# An Antibody Fv Against the Bacterial Ribosomal Protein uS17

The most distinctive residue of this site was an arginine: a lone positive charge on a strand where its neighbors were valines and an isoleucine. It belonged to small ribosomal subunit protein uS17 from bacteria, and a second arginine lay close by. A binder here had to satisfy charge and greasy surface side by side. The binder was an antibody Fv, with a heavy chain (HC) and a light chain (LC), each numbered sequentially. Structures and binding outcomes alike were computed from modeled complexes, not measured.

Target sequence: MTAEISSKLHHRVIGIVVSHKPQKTAVVKVVNQIVHPKYKKRYTIYSKYSAHDPNNICKEGDKVEIIPSKPFSKTKRFAVVRVIE

Starting design: VH: DVQLQESGPSLVKPSQTLSLTCSVTGDSSALYQWSWIRKFPGNRLEYMGYVNLYGYTEYNPSLKSRISITRDTSKNQYYLDLNSVTTEDTATYYCANLARSYWGQGTLVTVSA VL: DIVLTQSPATLSVTPGNSVSLSCRASQSVQDFLHWYQQKSHESPRLLIKAASTLMSGIPSRFSGSGSGTDFTLSINSVETEDFGMYFCQQPLHSPTTFGGGTKLEIK

The two are predicted to dock like this:
């Protein structure tokens, strides 16, 4: 389970900004569907990532690409690469 | 409000490098990335690539070996270099922020011997 | 690359009549489909975001519909200022692509 989910975290991930409460941080929700390797059923997995947004540019509802980056804190390990229209 | 303006030569010879500048004025603090788009004769648009506020770039694969997009944050300027041009690179070039729908006026660059 | 096919290539219309412009994607772009207008000697102007969201300042005679692969821009009661090029654009799949455009011209 965890290994398959981790292998789906690629170089760039697309998600929706659901919160920007912390300064310089966009909380990004990513929706993935995976097939359980043993049971062959589809599951929807919601992951939230704290992504660095240094100029507080992102707004709730923006669709964004994020990438793994140097940790900005223990929980902020991603950066916003661009805002998708 | 934000304003984008392209500048550079209007005529470039084949095999040379096409170099353009995008100058950004106004409050650009809400912009995350700056893109270059070109319009060919016949009205076909092509997305060329972007640079973001970290300096991270992504280019259209069709141009990857020839294109460079850079920035000078102290001047709030963004640059396009397109190497080894041919007459097929004749187009109107725009700088833009597509996420917030800001476009420059566009500049026509003709590649001709 | 995602190919956006716009039809018709040219659409001749008498002002006051209504028209529909088509954009078809080679694979699903969900609702990530934008419509631009470009008049002669002007920069593109965003009309419709995300298939159906009318941008601020755009006349209500413009509307968009569709999802997945098939999208329509509708102009109810075309005005003389509406003549020009119309492009669809998808930002979802890299690289970003544009449709070939529809020229709206006076009949």
């Amino acid at each position: 389970m965890t290994a398959e989910i981790s292998s789906k975290l690629h170089h760039r991930v697309i998600g929706i900004v659901v919160s920007h409460k912390p300064q310089k941080t966009a909380v990004v929700k990513v929706v993935n569907q995976i097939v359980h390797p043993k049971y062959k059923k589809r599951y929807t997995i919601y992951s939230k990532y704290s992504a660095h947004d240094p100029n507080n540019i992102c707004k709730e509802g923006d669709k964004v690409e994020i990438i793994p980056s140097k940790p900005f804190s223990k929980t902020k390990r991603f950066a916003v690469v661009r805002v998708i229209e | 409000d934000v304003q984008l303006q392209e500048s550079g030569p209007s005529l470039v010879k084949p095999s040379q490098t096409l170099s353009l500048t995008c100058s950004v004025t106004g409050d650009s603090s809400a912009l995350y990335q700056w893109s270059w788009i070109r319009k060919f004769p016949g009205n076909r648009l092509e997305y060329m690539g972007y640079v973001n506020l970290y300096g991270y770039t992504e280019y259209n694969p069709s141009l990857k070996s020839r294109i460079s997009i850079t920035r000078d944050t102290s001047k709030n300027q963004y640059y396009l270099d397109l190497n080894s041009v041919t007459t097929e690179d004749t187009a109107t070039y725009y700088c833009a922020n597509l996420a917030r729908s800001y476009w420059g006026q566009g500049t026509l660059v003709t590649v001709s011997a | 690359d995602i190919v956006l096919t716009q039809s018709p290539a040219t659409l001749s219309v008498t002002p006051g009549n209504s028209v529909s412009l088509s954009c078809r994607a080679s694979q699903s772009v969900q609702d990530f489909l934008h419509w631009y207008q470009q008049k002669s000697h002007e920069s593109p102007r965003l009309l419709i975001k995300a298939a159906s969201t009318l941008m601020s300042g755009i006349p209500s005679r413009f509307s968009g519909s569709g999802s997945g692969t098939d999208f329509t821009l509708s102009i109810n009661s075309v005005e003389t200022e509406d003549f020009g090029m119309y492009f669809c654009q998808q930002p979802l799949h890299s690289p970003t692509t544009f449709g070939g455009g529809t020229k709206l011209e006076i009949k």

The strand arginine was target Arg82, flanked by Val80, Val81, Val83 and Ile84; its partner was Arg12. In the starting model, HC Tyr32 packed against the valines and Ile57, while HC Gln33 lay on Arg82 and hydrogen-bonded to the backbone of Val83. HC Glu58 formed a salt bridge with Arg12. LC Phe32 and LC Pro91 covered Ile84, and LC Asp31 paired with Lys63.

## HC Tyr54Asp with LC His34Gln

Predicted affinity was lower for this double mutant, so the starting design stayed the best design so far. HC Tyr54 had packed on target His52, Pro54 and Ala79, and its side chain had bonded to the backbone of His52. LC His34 had touched Glu85 and bonded to its backbone. The new side chains could not be placed reliably. A small, charged aspartate probably could not replace tyrosine's broad packing, but the glutamine may have contributed to the loss.

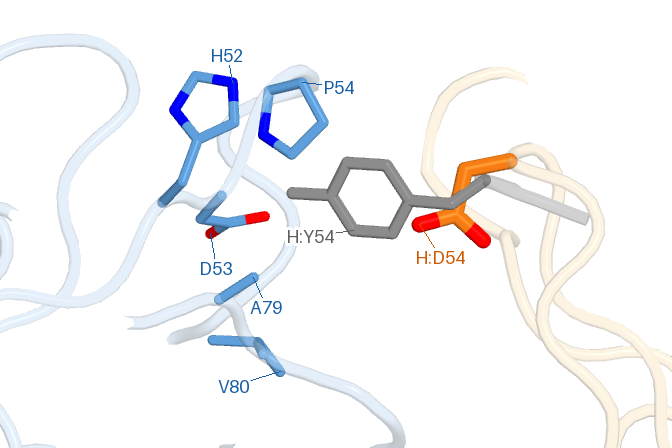
HC Tyr54Asp beside target His52, Asp53, Pro54, Ala79 and Val80, with the old side chain gray, the new one orange and the target blue. Each close-up shows one of several predicted models, with close polar atoms joined by dashes; the description keeps to bonds found in a majority of the models.

## HC Asn52Leu with HC Tyr56Gly

This mutant left predicted affinity about where it was, and neither swap was carried forward. HC Asn52 had bonded to the backbone of Val81; leucine only grazed that residue. HC Tyr56 had packed on Ile67 and Val81, and glycine offered nothing in its place. The binder shifted in the model, losing some HC Tyr32 and HC Gln33 packing but gaining HC Tyr54 on Asn55 and a backbone bond from LC Leu92 to Arg82. Those gains may have offset the losses.

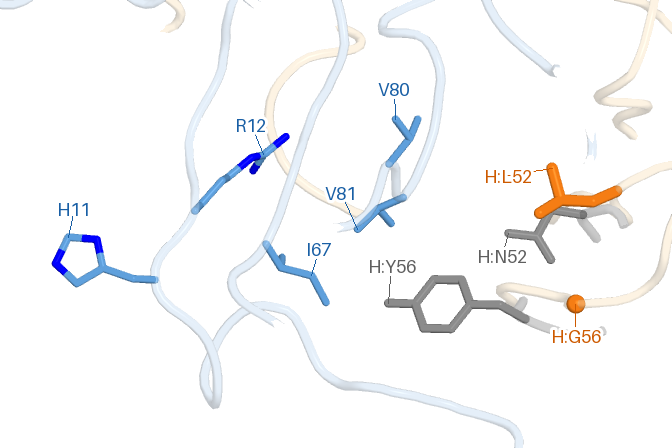
HC Tyr56Gly and HC Asn52Leu near target His11, Arg12, Ile67, Val80 and Val81.

## LC His93Phe

Predicted affinity rose with this single swap, and the mutant became the best design so far. LC His93 had made no lasting contact. Phenylalanine packed on target His11, and its backbone bonded to Arg12. Nearby, LC Phe32 now reached Ile14 and LC Ser94 lay against Arg12. A nonpolar aromatic ring plausibly suited the histidine surface better than the more polar original.

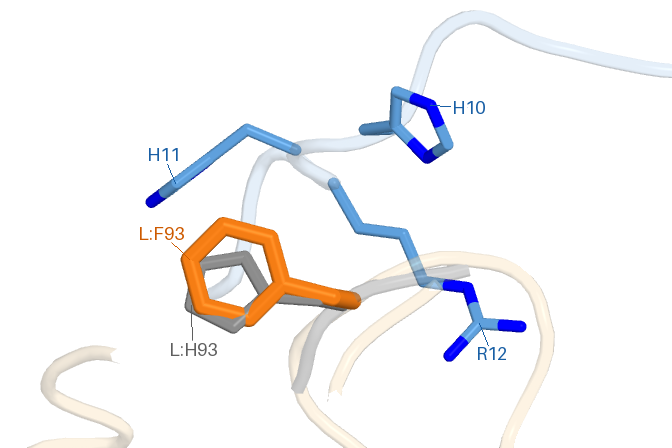
LC His93Phe beside target His10, His11 and Arg12.

## LC Pro91Ser with LC Phe93Tyr

Predicted affinity fell, and the LC Phe93 design was kept. LC Pro91 had packed on Ile84 while its backbone bonded to Arg12 and Arg82; serine merely brushed Glu85. LC Tyr93 lost phenylalanine's hold on His11 and Arg12. HC Tyr32 and HC Leu53 also gave up contacts across the interface. Serine's small, polar side chain was probably a poor match for Ile84, though the two swaps were not separated here.

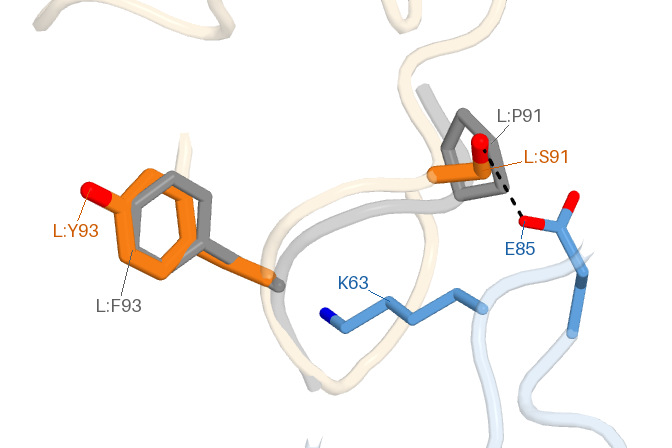
LC Pro91Ser and LC Phe93Tyr near target Lys63 and Glu85.

## HC Leu31Phe with LC Phe93Tyr

There was essentially no change in predicted affinity, and the best design so far stood. HC residue 31 grazed Ile57 before and after its swap. LC Tyr93 again lost the contacts with His11 and Arg12, and the neighboring packing by LC Phe32 and LC Ser94 went too. The contacts alone would have suggested a loss, so they did not explain this result.

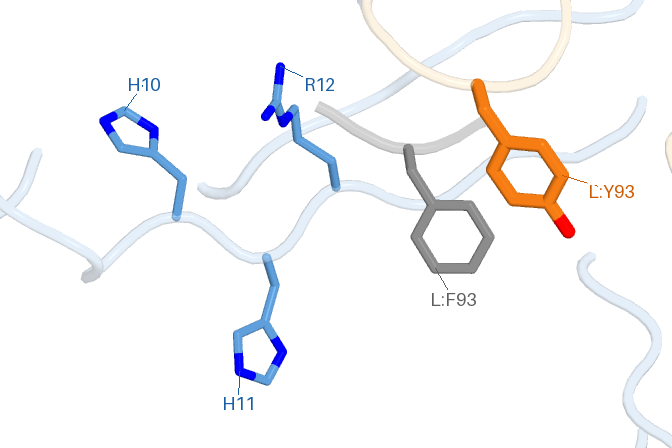
LC Phe93Tyr beside target His10, His11 and Arg12.

## HC Ser29Thr with HC Tyr32Gly

Predicted affinity dropped sharply, and neither swap was kept. HC Tyr32 had been a hub, packing on Ile57, Val80, Val81, Arg82 and Val83, with a side-chain bond to the backbone of Val80. HC Ser29 had only skimmed Ile57. The model of the mutant was too uncertain to show replacement contacts. Glycine has no side chain to cover the valines, which probably accounted for much of the fall, although threonine's share was untested.

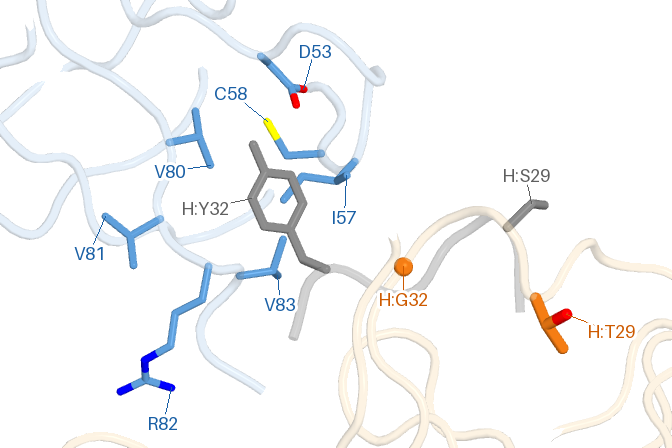
HC Tyr32Gly and HC Ser29Thr near target Asp53, Ile57, Cys58 and the strand from Val80 to Val83.

## HC Gln33Asn with HC Thr57Ala

This mutant's predicted affinity was far lower, so the best design so far was unchanged. HC Gln33 had packed on Arg82 and bonded through its side chain to the backbone of Val83. HC Thr57 had made no steady contact. No trustworthy arrangement emerged for either replacement, and the earlier contacts could not show how the loss divided between them.

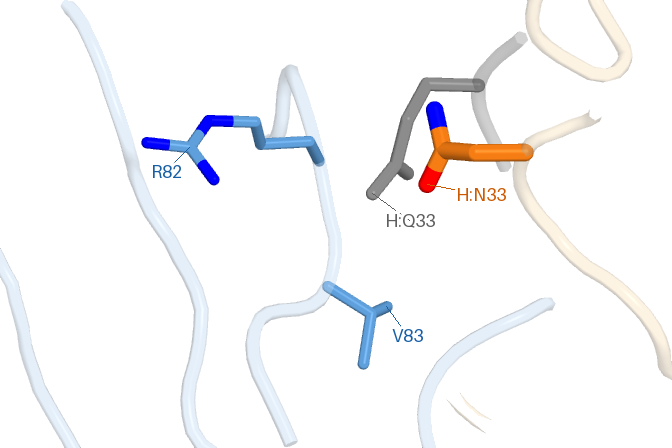
HC Gln33Asn beside target Arg82 and Val83.

## LC Leu92Arg

Predicted affinity collapsed with this lone swap, which was dropped. LC Leu92 had packed on Ile14 and shared a backbone-to-backbone bond with Arg12. The arginine had no dependable position in the model. Adding a positive charge beside target Arg12 probably caused repulsion, while also removing a greasy partner for Ile14.

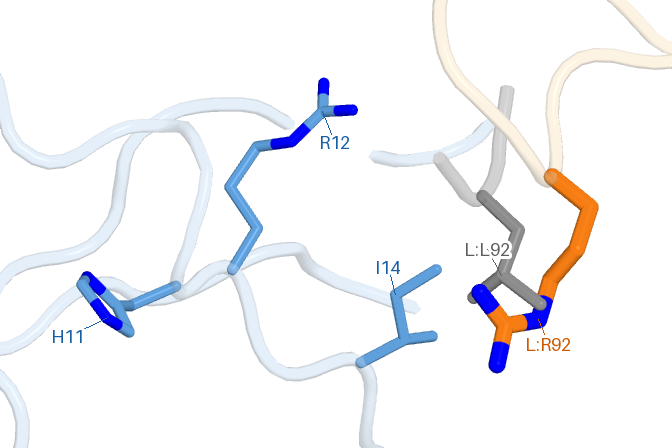
LC Leu92Arg near target His11, Arg12 and Ile14.

## HC Asn52Gln with HC Tyr59Ser and LC His34Asn

The triple mutant had much lower predicted affinity, and the best design so far remained in place. HC Asn52 had bonded to the Val81 backbone, LC His34 had lightly touched Ile84 and Glu85, and HC Tyr59 had no steady target contact. None of the replacements settled convincingly in the model. With three swaps together, the contacts could not identify the damaging one.

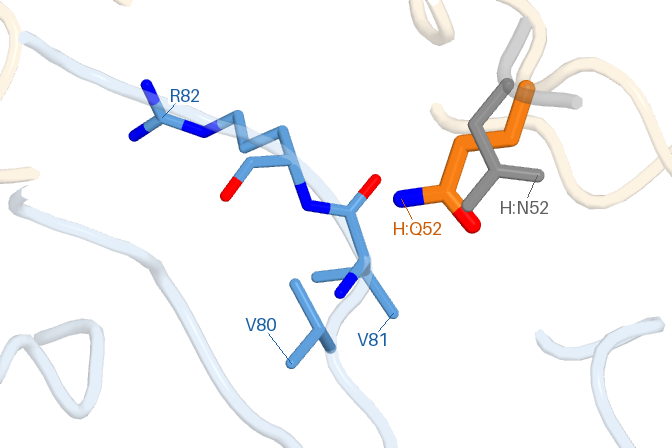
HC Asn52Gln near target Val80, Val81 and Arg82.

## LC Phe93Leu

Predicted affinity was lower, and LC Phe93 was retained. Leucine made no lasting contact, giving up the packing on His11 and the backbone bond to Arg12. LC Phe32 left Ile14, and LC Ser94 left Arg12. Leucine was nonpolar but lacked an aromatic ring; tyrosine had a ring but added a polar group, and it had lost the same contacts. Position 93 therefore seemed to favor a side chain both aromatic and nonpolar.

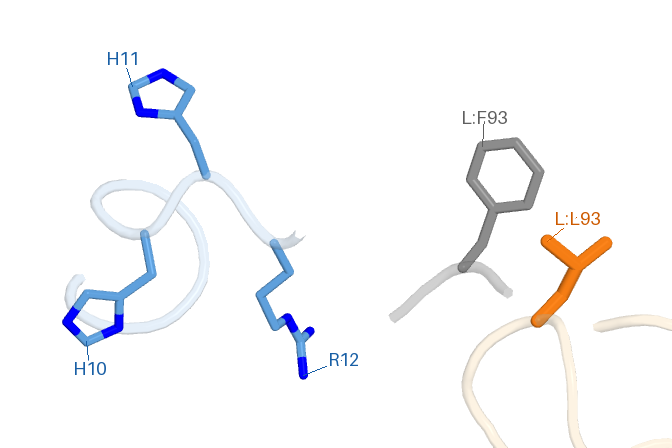
LC Phe93Leu beside target His10, His11 and Arg12.

## HC Tyr32Phe with HC Gln33Asp and HC Leu53His

Predicted affinity was higher for this triple mutant, and all three swaps were carried forward. HC Phe32 kept the packing on Ile57 and the valine strand and added Cys58, despite losing tyrosine's bond to the Val80 backbone. HC Asp33 kept the packing on Arg82 and the bond to the Val83 backbone. HC His53 stayed on Pro54 and Asn55, reached Ile57 and gained a hydrogen bond to Asn55. Aspartate's negative charge plausibly suited Arg82, but the gain belonged to the set.

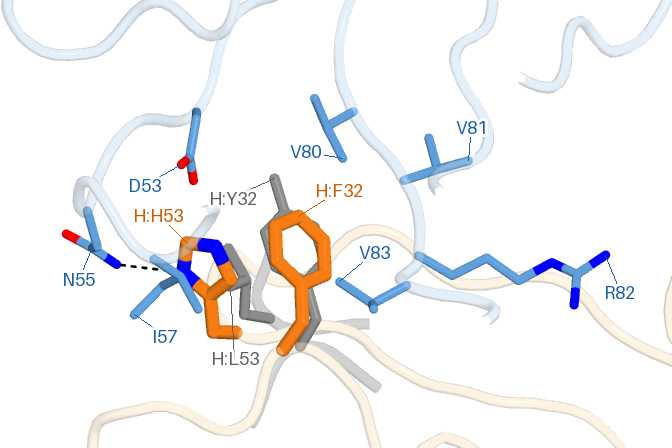
HC Tyr32Phe and HC Leu53His near target Asp53, Asn55, Ile57 and the strand from Val80 to Val83.

## HC Leu31Phe

On its own, this swap lowered predicted affinity, and HC Leu31 stayed. Both side chains barely reached Ile57. The only other recorded change was LC Asp31 coming near target Glu85, an unfavorable pairing of like charges. That may have contributed, but the local contacts offered no clear explanation.

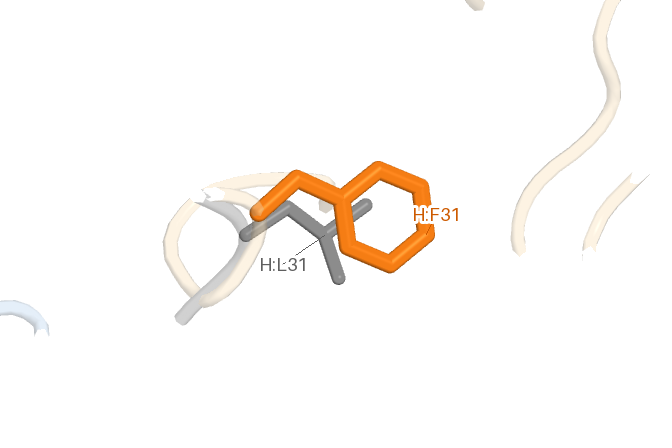
HC Leu31Phe, with no target residue close enough to be drawn.

## HC Ser29Glu with LC Lys49Thr and LC Leu92Tyr

Predicted affinity fell steeply, and the mutant was set aside. Yet the contacts looked little altered: HC residue 29 still skimmed Ile57, LC residue 92 still skimmed Ile14, and LC Thr49 packed on Glu85 where lysine had only brushed it. Losing lysine's positive charge near Glu85 may have hurt, but the contacts did not account for so large a drop.

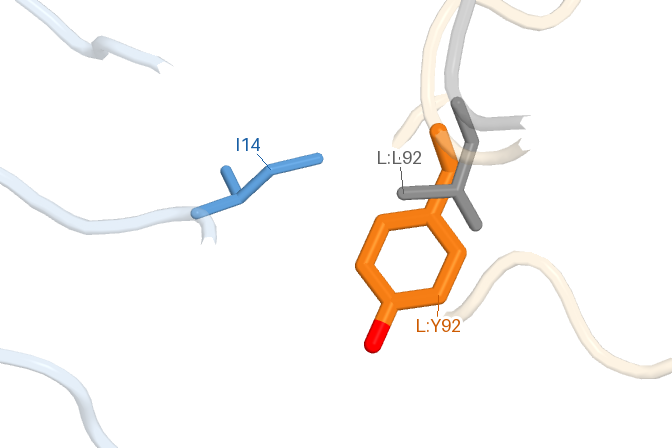
LC Leu92Tyr beside target Ile14.

## HC Leu31Asp with HC Tyr54Val and HC Arg100Trp

This mutant brought a large fall in predicted affinity, and the best design so far held. HC Tyr54 had packed on Pro54 and bonded through its side chain to the Val80 backbone. HC Arg100 had formed a salt bridge with Asp62, and HC Leu31 had grazed Ile57. The replacements lacked a reliable pose. Tryptophan could not supply arginine's charge for Asp62, a probable cost, though not one isolated from the other swaps.

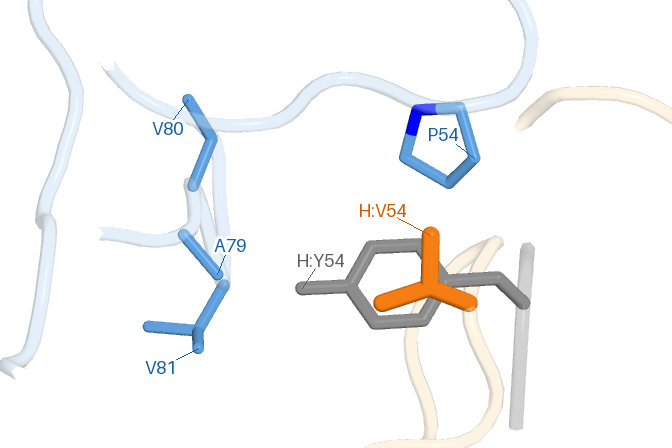
HC Tyr54Val near target Pro54, Ala79, Val80 and Val81.

## HC Leu31Tyr with HC Tyr50Trp and HC Asn52Trp

Predicted affinity was again far lower, and nothing was carried forward. HC Tyr50 had packed on Val81 and Arg82, with HC Asn52 bonded to the Val81 backbone beside it. The model could not settle the new aromatic side chains. Two bulky tryptophans may have crowded this stretch of the strand, but HC Leu31Tyr could not be ruled out as a contributor.

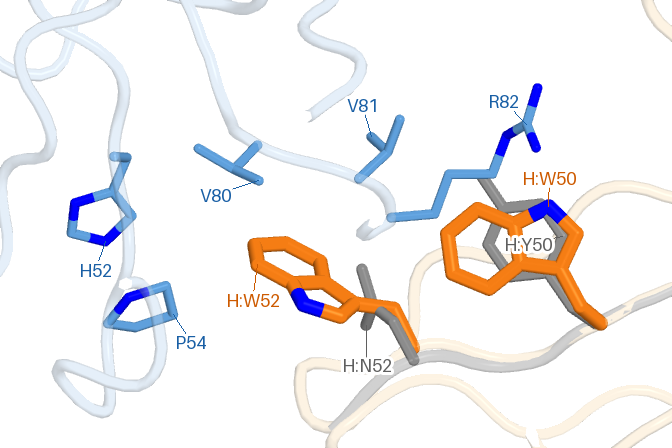
HC Asn52Trp and HC Tyr50Trp near target His52, Pro54, Val80, Val81 and Arg82.

## HC Ala30Asn with LC Thr96Asp

Predicted affinity rose, making this mutant the new best design so far. LC Thr96 had barely met Arg82; aspartate formed salt bridges with both Arg12 and Arg82. HC Asn30 touched Ile57 and Lys59 only lightly. HC Tyr47 gained a hydrogen bond to Arg82 and HC Tyr50 one to Glu65, while HC Arg100 lost its salt bridge with Asp62. A negative charge between two arginines was the likeliest source of the gain, though the swaps were not tested apart.

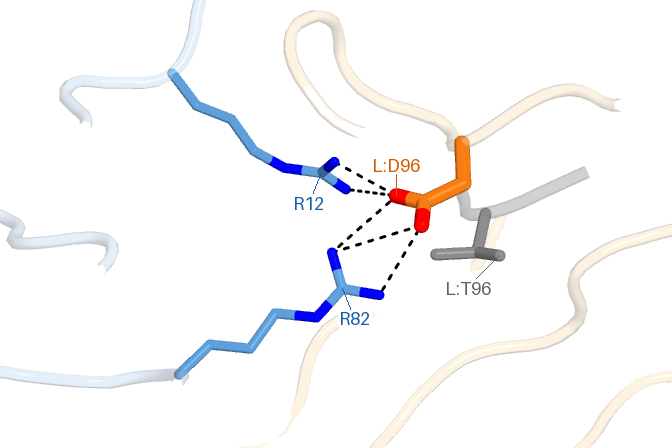
LC Thr96Asp beside target Arg12 and Arg82.

## HC Tyr56Thr with HC Glu58Pro and LC Asp96Gln

Predicted affinity plunged, and all three swaps were discarded. HC Glu58 and LC Asp96 had both formed salt bridges with Arg12, and the latter also with Arg82. Proline made no steady contact, and glutamine scarcely touched Arg82. HC Thr56 left Ile67 and Val81 for a faint touch on Ser6 as the binder shifted. Removing two negative charges from an arginine-rich patch probably weakened it, even though HC Arg100 recovered its bridge to Asp62.

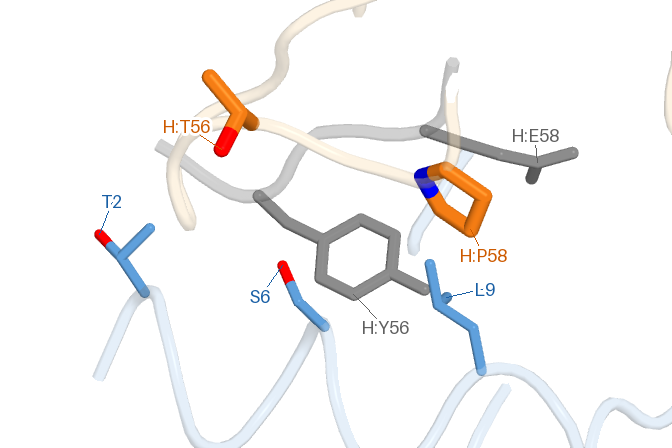
HC Tyr56Thr and HC Glu58Pro near target Thr2, Ser6 and Leu9.

## HC Asn52Ser

Predicted affinity held steady, and HC Asn52 was retained. Serine lost the bond to the Val81 backbone and only grazed that residue. HC His53 left Pro54 and LC Phe93 left His10, but HC Tyr50 packed on Val81, and LC Ile2 and LC Phe93 reached Leu9. These exchanges may have balanced out.

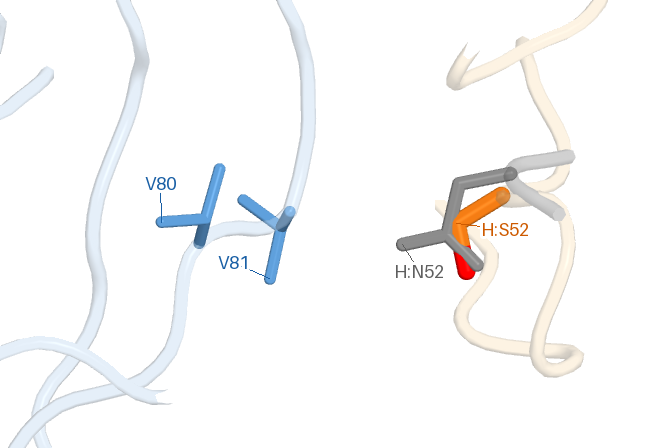
HC Asn52Ser beside target Val80 and Val81.

## The final design

The overall best was the mutant that introduced HC Asn30 and LC Asp96, on top of LC Phe93, HC Phe32, HC Asp33 and HC His53. Its predicted affinity was far higher than the starting design's, with moderate confidence in the modeled interface.

Final design: VH: DVQLQESGPSLVKPSQTLSLTCSVTGDSSNLFDWSWIRKFPGNRLEYMGYVNHYGYTEYNPSLKSRISITRDTSKNQYYLDLNSVTTEDTATYYCANLARSYWGQGTLVTVSA VL: DIVLTQSPATLSVTPGNSVSLSCRASQSVQDFLHWYQQKSHESPRLLIKAASTLMSGIPSRFSGSGSGTDFTLSINSVETEDFGMYFCQQPLFSPDTFGGGTKLEIK

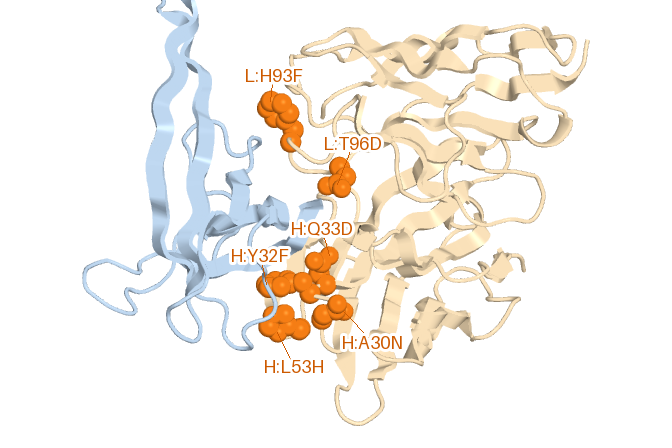
The whole final complex, with the target pale blue, the binder pale orange and side chains that differ from the start shown as orange spheres.

## What this target wants from a binder

The predictions favor a large aromatic side chain at HC 32 to cover Ile57 and the valine strand; phenylalanine arrived in a successful set, while glycine came with a severe loss. At HC 33, aspartate suited Arg82 and the Val83 backbone, whereas asparagine, equally short but uncharged, appeared in a failed pair. That points toward charge, without proving it.

The arginine pair favors acids: HC Glu58 for Arg12, and LC Asp96 for both Arg12 and Arg82. Positive charge is best avoided at LC 92, where arginine alone was costly and leucine served Ile14. At LC 93, phenylalanine is the clearest choice for His11. Leucine alone was worse, and tyrosine lost the contact, though its effect on predicted affinity was mixed.

On the heavy chain, tyrosine at 54 is worth keeping near Pro54, since both replacements came in weaker mutants. Histidine at 53 suited Pro54 and Asn55 within a winning set. HC 52 tolerated serine, so its side-chain bond seems dispensable; glutamine and tryptophan appeared only in failed combinations. HC 31 gained nothing from any swap tried, and leucine remains the safer choice. LC Pro91 also merits keeping for its contact with Ile84, though its replacement was never tested alone.